Student: What surface does this antibody Fv cover on its target, a PRC-barrel domain-containing protein?

The target sequence is: MSDSIWGYQPTTGHTAGTDLIGYKVEATDGSIGKVDKHSDDVNSSYLVVDTGVWIFGKHVLLPAGTVKTVDQAERKIYVDLTKEQIKDSPEFDKDKHAGDAGYHEQVGSYYQSHRRV

The starting binder is: VH: QVQLVQSGAEVKKPGASVKVSCKASGYTFTDHFIHWVRQAPGQGLEWMGRIHAGTEFKKYAPRLQDRVTMTRDTSTSTVYMELSSLRSEDTAVYYCARPFSSLEKKDYWGQGTTVTVSS VL: DVVMTQSPLSLPVTLGQPASISCKSSQSLVDFDGELELNWFQQRPGQSPRRLIYEGSKRDSGVPDRFSGSGSGTDFTLKISRVEAEDVGVYYCMQDFQANRTFGQGTRLEIK

Predicted structure:
């Protein structure tokens, strides 16, 4: 079993190769946005989420380890985090940070400290 | 097509437990949540919780979380709802439901299971 | 918990006439894309509930167009343009904005 925040847990129902673009992302206290991009790279799996009007004009990066369920039937992804926890994460620049090892280390540490089982 | 068939009526004494089953057919069981909703006689609907049949990801209504347990068995495509420490106010019809699917845009409900709690 | 409050609780209607049911939520049900996380259910006598409306205004499959939903933020309305005998039953609003779903008390629609 992987403890990496950058990998999907085996219990999520994620299938490698599934196109997740457009899936709604659900925090424990409401929707946060929809998947704009994602990576299934080994030890670097994540979602980039377009937050719409919630954090106007901003995207957030969620490491795959924050995902609890991928629901293909409803096209939704559930994370065990609050909207406040996601809003307080290290600020993401969608043009620079998705492949940036420094940012990944920073955001990975942040979410590891908030990880729920 | 899609069908949710529930176990039969139950009569229980206060303090006992009840376990209601909901057998699903006509769709890929492990792709969906199943919700439980109950309705006391002459009363409205009360959401009890949900379980994802594939991942067992669960959420219970706060009022019930100390007494309710939801499980599933993928080999029989069946979800179970168990309510413990029964009281007379737990007398109700218990429904399982599969909420709207992005493919069908329609919900599906079991037929309901009457649970009566009386001395 | 989001509290859902319906009015009226009892609604006698003459066949062929319009009906209107109000639902109010204790907080906004608007999500990130502006959609309303508000549903309407119908329960005919002796039957399981059935969803009619999702996202405030969208009809489920097979629901007649005489049913319409509208609303904003915290105030929601279900309308039936012409009540038919088969519409007798209890109508519930329900929010799915939070994982912990909550229903309104129900509105009993009866034919006068």
């Amino acid at each position: 079993m992987s403890d990496s925040i950058w990998g999907y847990q085996p219990t999520t129902g994620h299938t490698a190769g599934t196109d997740l673009i457009g899936y709604k992302v659900e925090a424990t206290d409401g929707s946060i946005g929809k998947v704009d991009k994602h990576s299934d790279d080994v030890n670097s799996s994540y979602l980039v989420v377009d937050t719409g009007v919630w954090i106007f004009g901003k995207h957030v990066l969620l490491p795959a380890g924050t995902v609890k369920t991928v629901d293909q039937a409803e096209r939704k992804i559930y994370v065990d985090l609050t909207k406040e926890q996601i809003k307080d994460s290290p600020e993401f620049d969608k043009d620079k940070h998705a492949g940036d090892a420094g940012y990944h280390e920073q955001v990975g540490s942040y979410y590891q400290s908030h990880r729920r089982v | 097509q899609v069908q949710l068939v529930q176990s039969g009526a139950e009569v229980k004494k206060p303090g006992a437990s009840v376990k209601v089953s909901c057998k699903a057919s006509g769709y890929t069981f492990t792709d969906h949540f199943i919700h439980w909703v109950r309705q006391a006689p002459g009363q409205g609907l009360e959401w009890m919780g949900r379980i994802h049949a594939g991942t067992e990801f669960k959420k219970y209504a706060p009022r019930l979380q100390d007494r309710v347990t939801m499980t599933r068995d993928t080999s029989t495509s069946t979800v179970y709802m168990e309510l413990s420490s029964l009281r007379s106010e737990d007398t109700a019809v218990y429904y399982c439901a599969r909420p709207f699917s992005s493919l069908e845009k329609k919900d599906y409900w079991g037929q309901g299971t009457t649970v009566t709690v009386s001395s | 918990d989001v509290v859902m409050t319906q009015s009226p609780l009892s609604l006698p209607v003459t066949l062929g006439q319009p009906a209107s049911i109000s639902c109010k939520s204790s907080q906004s049900l608007v999500d990130f894309d502006g959609e309303l996380e508000l549903n309407w259910f119908q329960q005919r006598p002796g039957q399981s509930p059935r969803r009619l409306i999702y996202e405030g205004s969208k009809r489920d499959s097979g629901v007649p167009d005489r049913f319409s939903g509208s609303g904003s933020g915290t105030d929601f309305t279900l309308k039936i343009s012409r009540v038919e005998a088969e519409d007798v039953g209890v109508y519930y609003c329900m929010q799915d904005f939070q994982a912990n779903r909550t229903f309104g008390q129900g509105t009993r629609l009866e034919i006068k």

Tutor: It covers several strands and their neighboring loops. VH lies over target K68, T69, A73, E74 and Y78, while VL meets K24, the stretch from S31 to K34, and V53. Binder residues always carry VH or VL here, and numbering runs sequentially along each chain. All structures and binding outcomes are computed, with no experiment behind them.

Student: VL Q98, in CDR-L3, has no lasting contact with the target. Would the binder bind better or worse after VL Q98D?

Tutor: Better, by prediction, and this design becomes the baseline. The aspartate only grazes target D29, while VH H52 gains contact with D71. An acid brushing another acid does not readily explain the gain.

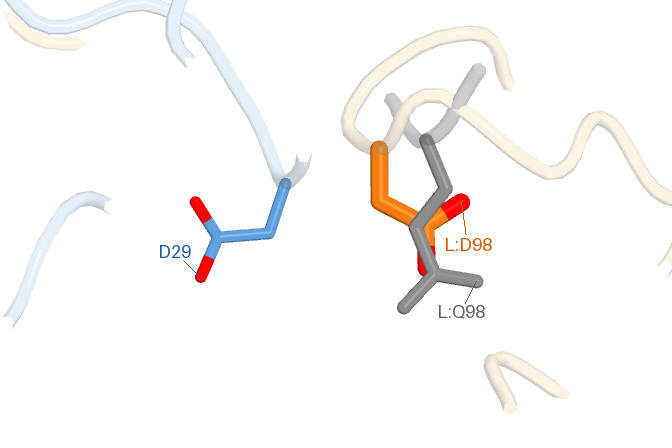
VL Q98D near target D29, with the old side chain gray, the new one orange and target residues blue. Dashes in these pictures mark polar contacts in a single prediction; the text follows the consensus of the predictions, so the two can differ.

Student: In CDR-H3, VH P99 rests against target E74, and VH F100 just reaches it. Would VH P99D + VH F100T help or hurt?

Tutor: It is predicted to hurt, so the baseline stays. The aspartate hardly meets E74, although the threonine hydrogen bonds to it and VL R101 no longer sits near the like charge of target K76. Losing the proline's packing may outweigh those benefits, but this design cannot separate the changes.

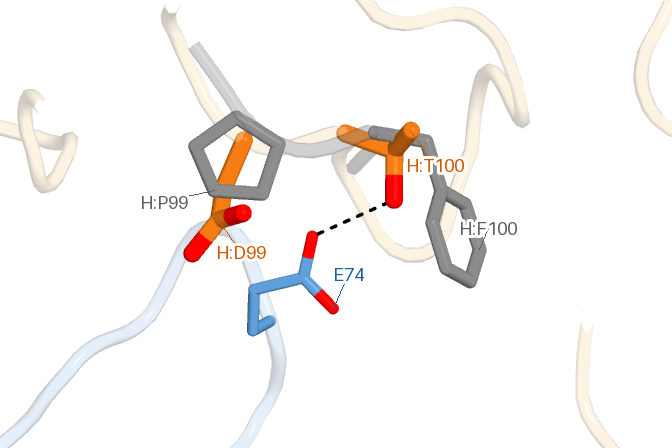
VH P99D + VH F100T beside target E74.

Student: What's the verdict on VH P99N alone, replacing that same proline against E74?

Tutor: Unfavorable: weaker predicted binding. The asparagine makes only glancing contact with E74. Since it is neutral, the likely cost is the proline's fit or its restraint on the loop.

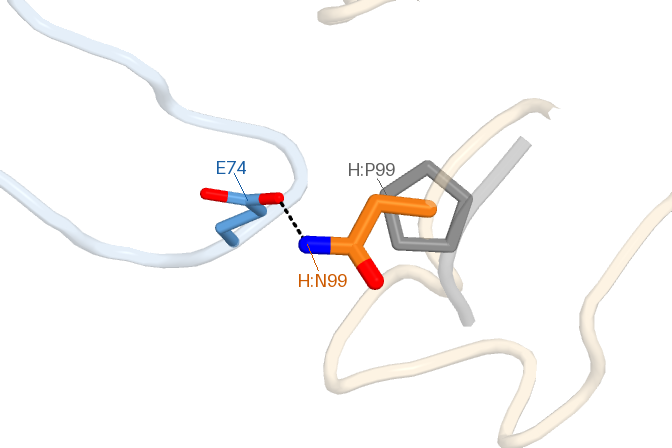
VH P99N beside target E74.

Student: VH F33, in CDR-H1, lies against target D71 and Y78. Would swapping the baseline for VH F33R improve our hit?

Tutor: No, the model shows a large setback. It cannot place this binder reliably, so there are no new contacts to read. A flexible, charged arginine may be a poor substitute for a ring against Y78.

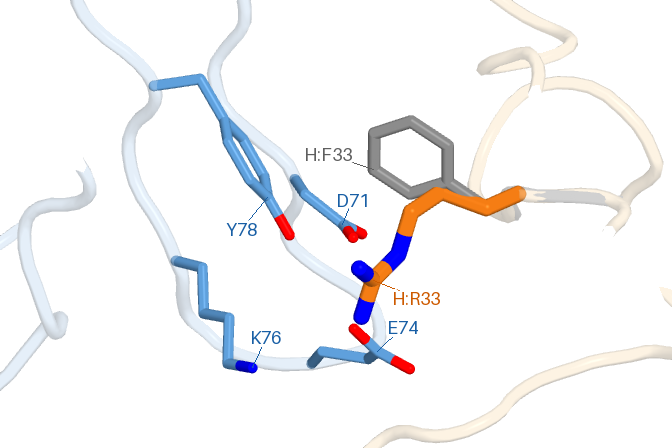
VH F33R laid onto the baseline's pose, with target D71, E74, K76 and Y78.

Student: VH F57, in CDR-H2, contacts target K68, T69 and Y78, and VH P99 contacts E74. Is binding better or worse after VH F57L + VH P99G?

Tutor: Worse, apparently, in the model. Leucine keeps K68 and Y78 but drops T69, and glycine lets go of E74. VH F33, VH S101 and VH L103 pick up E74, while VH H32 loses A73 and both VH F33 and VH H52 lose D71. That suggests a looser CDR-H3 rearranging the interface, though either change could contribute.

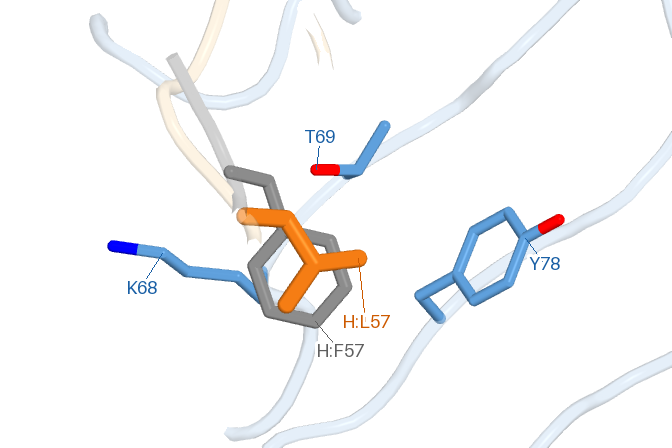
VH F57L with target K68, T69 and Y78.

Student: Back at the ring against D71 and Y78, would VH F33Y help or hurt?

Tutor: Hurt, and badly, according to the prediction. Again no trustworthy bound arrangement emerges. Tyrosine adds only a hydroxyl, so this site may have little tolerance for extra length or polarity, which fits the arginine result too.

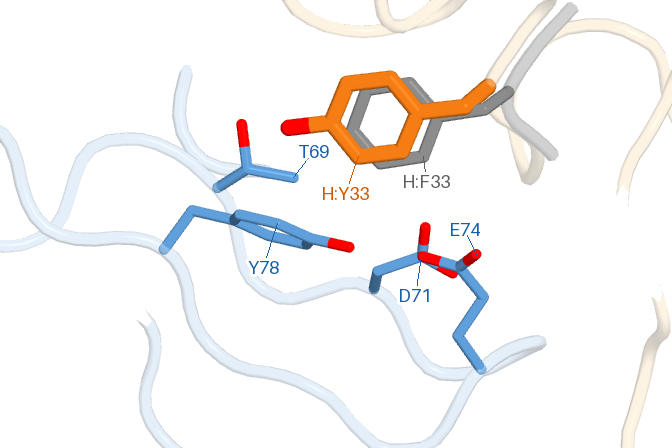
VH F33Y with target T69, D71, E74 and Y78.

Student: VH F100 only skims target E74. What's the verdict on VH F100Y?

Tutor: Indifferent: no real change in predicted binding, so the baseline stands. Tyrosine skims E74 too, and VH S102 gains contact with R75. This side chain probably lies too far out for a hydroxyl to matter.

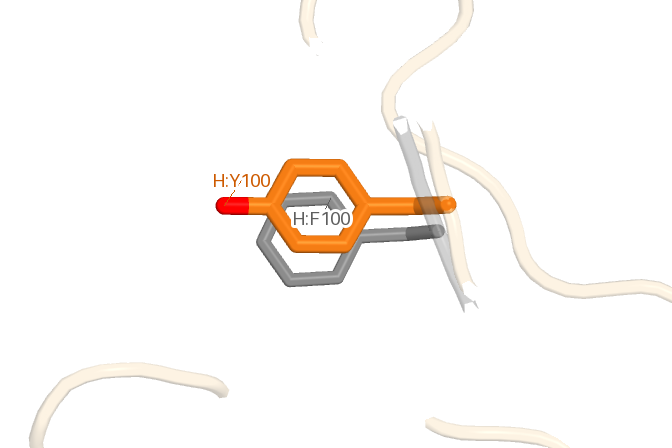
VH F100Y, with no target residue close enough to draw.

Student: VH H32, in CDR-H1, sits against target A73, and VH F100 is at the fringe of E74. Would VH H32Y + VH F100T improve on the baseline?

Tutor: Yes, a predicted improvement, and both changes carry forward. Tyrosine still meets A73, threonine only brushes E74, and VH S102 gains R75. That last contact also appears with VH F100Y, without benefit. A larger ring may cover A73 better, but neither change can take the credit alone.

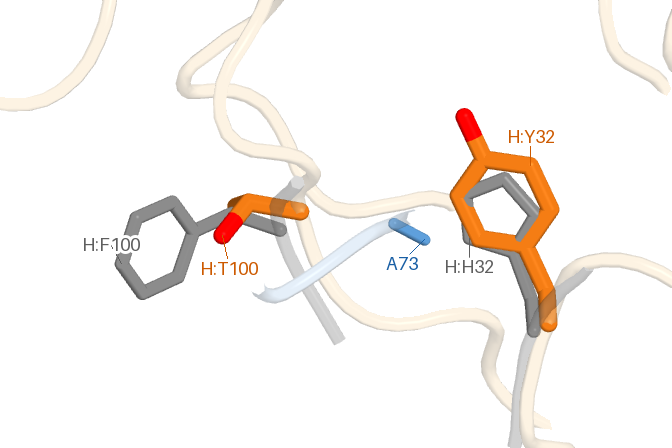
VH H32Y + VH F100T with target A73.

Student: In this baseline VH P99 still leans on E74. Would binding be better or worse after VH P99E?

Tutor: Far worse, as computed. Glutamate keeps contact with E74 but brings its negative charge close to both D71 and E74, and a new hydrogen bond from VH T100 to E74 does not rescue it. Repulsion probably adds to the cost of losing proline.

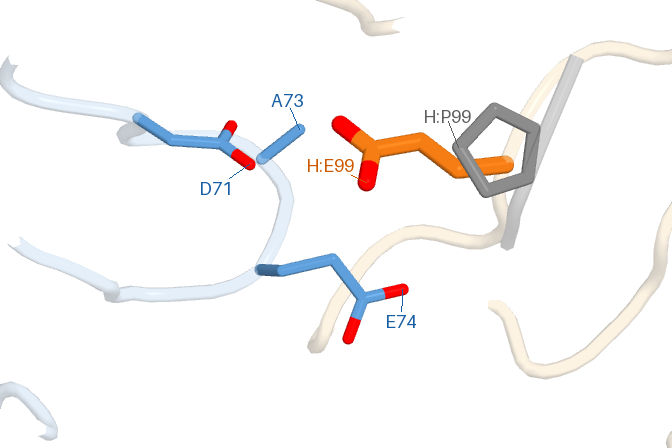
VH P99E with target D71, A73 and E74.

Student: VL D33, in CDR-L1, forms a salt bridge with target K34. Would VL D33G help or hurt?

Tutor: It is expected to hurt greatly. Glycine holds no stable contact, and a new salt bridge from VL E35 to target K24 fails to compensate. The pairing with K34 seems important, and glycine may also loosen the loop.

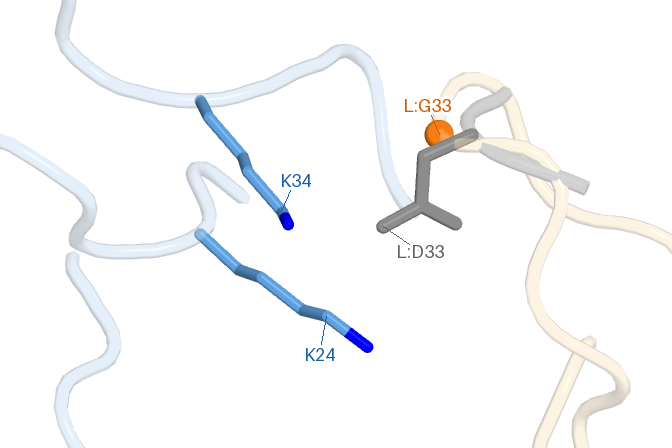
VL D33G with target K24 and K34.

Student: VH F33 presses against D71 and Y78, while VL D98 lightly touches target D29 and G30. What's the verdict on VH F33L + VL D98S?

Tutor: Unfavorable: weaker modelled binding. Leucine scarcely reaches D71, E74 and Y78, and serine grazes D29. Elsewhere VH R50 meets Y78, and VH K59 hydrogen bonds to the backbone of target T28. Lost aromatic packing is a plausible cause, though the serine may share the blame.

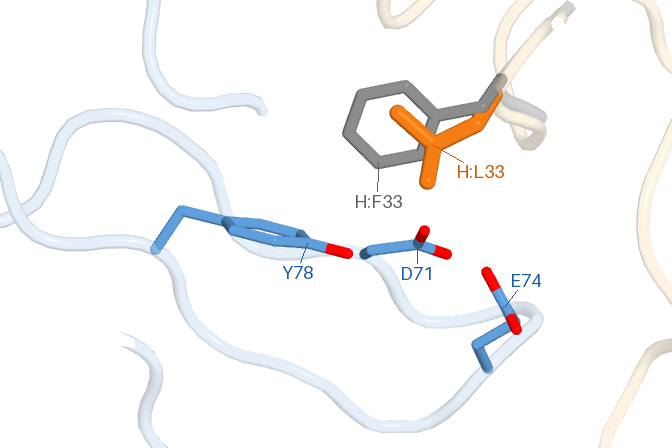
VH F33L with target D71, E74 and Y78.

Student: VL D31, in CDR-L1, makes a salt bridge with target K24. Would switching to VL D31E improve our hit?

Tutor: No, it is predicted to be a lateral move, and the aspartate stays. Glutamate makes the same bridge, suggesting that charge matters more here than exact length.

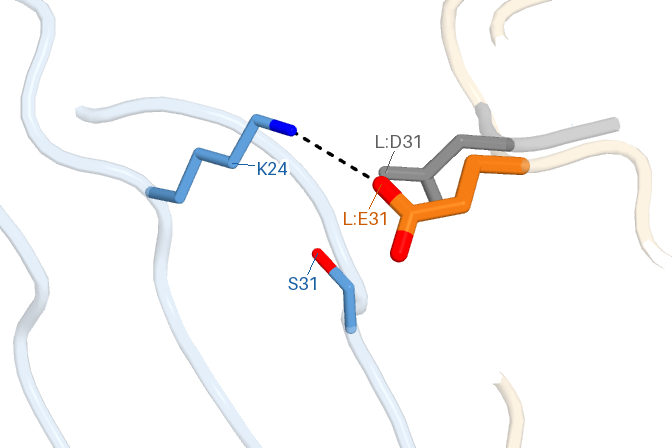
VL D31E with target K24 and S31.

Student: VH D31, in CDR-H1, faintly contacts D71 and A73, and VH S101, in CDR-H3, rests on A73. Is binding better or worse after VH D31T + VH S101T?

Tutor: Worse, the prediction says. Both threonines sit against A73, and VH T101 adds packing and a backbone hydrogen bond with E74. However, VH P99 loses E74 and VH S102 loses R75. A branched side chain may displace its loop neighbors, though neither change is tested alone.

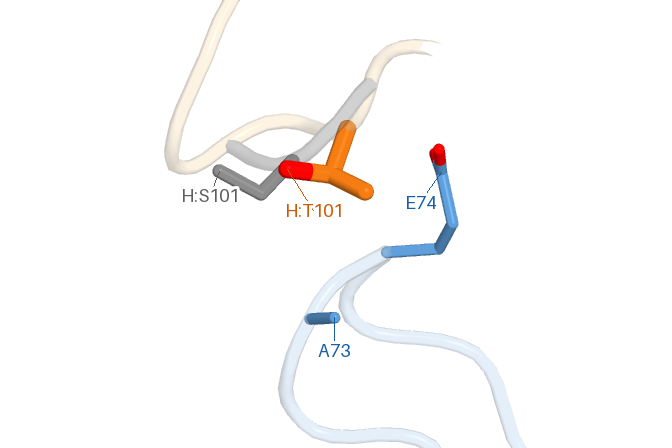
VH S101T with target A73 and E74.

Student: VL D98 has just that light touch on D29 and G30. Would VL D98E help or hurt?

Tutor: Hurt, in the model. Glutamate keeps the charge but has no persistent target contact. Both it and the similarly long glutamine trail aspartate, so a short side chain may fit better, although such faint contacts explain little.

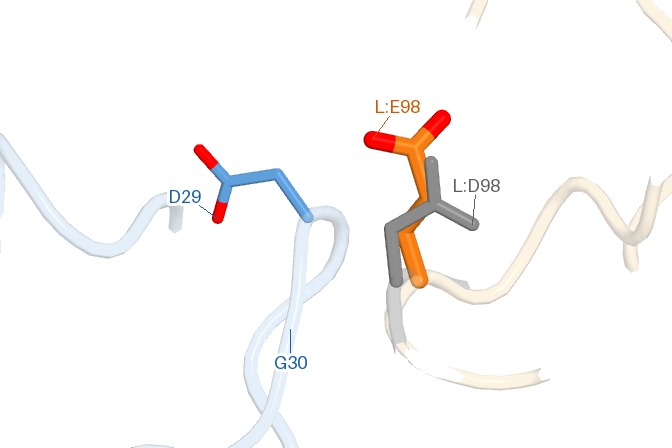
VL D98E with target D29 and G30.

Student: VH F57 lies across K68, T69 and Y78. What's the verdict on VH F57D?

Tutor: Favorable: stronger predicted binding, making this the baseline. Aspartate gives up Y78 but stays against K68 and T69, adding a salt bridge to the lysine and a hydrogen bond to the threonine. VL F32 also gains target T51. This polar patch seems better served by a complementary charge than by hydrophobic contact alone.

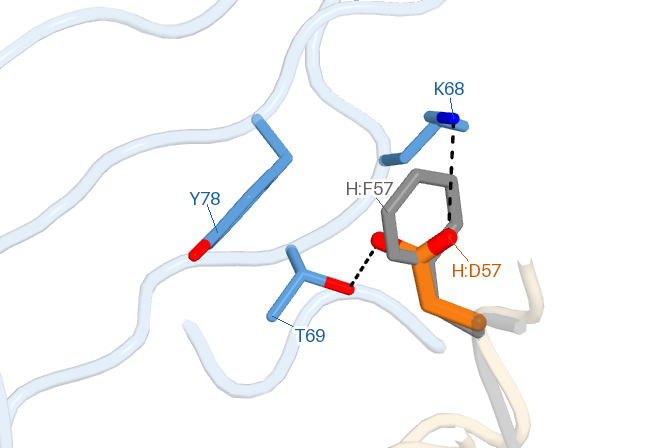
VH F57D with target K68, T69 and Y78.

Student: Which design comes out best overall?

Tutor: The one carrying VH H32Y + VH F57D + VH F100T + VL Q98D. It is predicted to bind far better than the start, with a confidently modelled interface.

Its sequence is: VH: QVQLVQSGAEVKKPGASVKVSCKASGYTFTDYFIHWVRQAPGQGLEWMGRIHAGTEDKKYAPRLQDRVTMTRDTSTSTVYMELSSLRSEDTAVYYCARPTSSLEKKDYWGQGTTVTVSS VL: DVVMTQSPLSLPVTLGQPASISCKSSQSLVDFDGELELNWFQQRPGQSPRRLIYEGSKRDSGVPDRFSGSGSGTDFTLKISRVEAEDVGVYYCMQDFDANRTFGQGTRLEIK

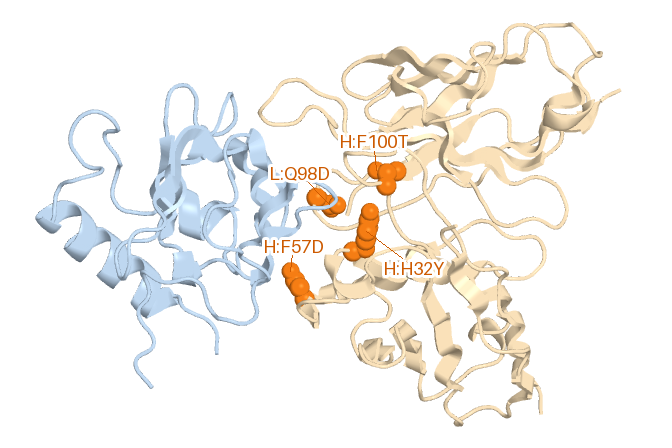
The whole final complex, with the target pale blue, the binder pale orange and side chains that differ from the start as orange spheres.

Student: So what does this target want from a binder?

Tutor: The predictions favor acids facing its lysines: VL D31 and VL E37 at K24, VL D33 at K34, and VH D57 at K68. They also favor phenylalanine at VH 33 against D71 and Y78, proline at VH 99 beside E74, and the short aspartate at VL 98. VH Y32, over A73, and VH T100 are supported as a pair.

Other contacts run through the models but are untested by any change. VL F32 spreads over K24 and S31 to K34 and pairs backbones with V53, VH S102 pairs backbones with A73, and VH T55 hydrogen bonds to T69.

The predictions argue against a longer or more polar side chain at VH 33, removing the acid that faces K34, and replacing VH P99, especially with a glutamate near D71 and E74. An extra hydrogen bond to E74 is not enough either, since every design that gains one is predicted to bind worse.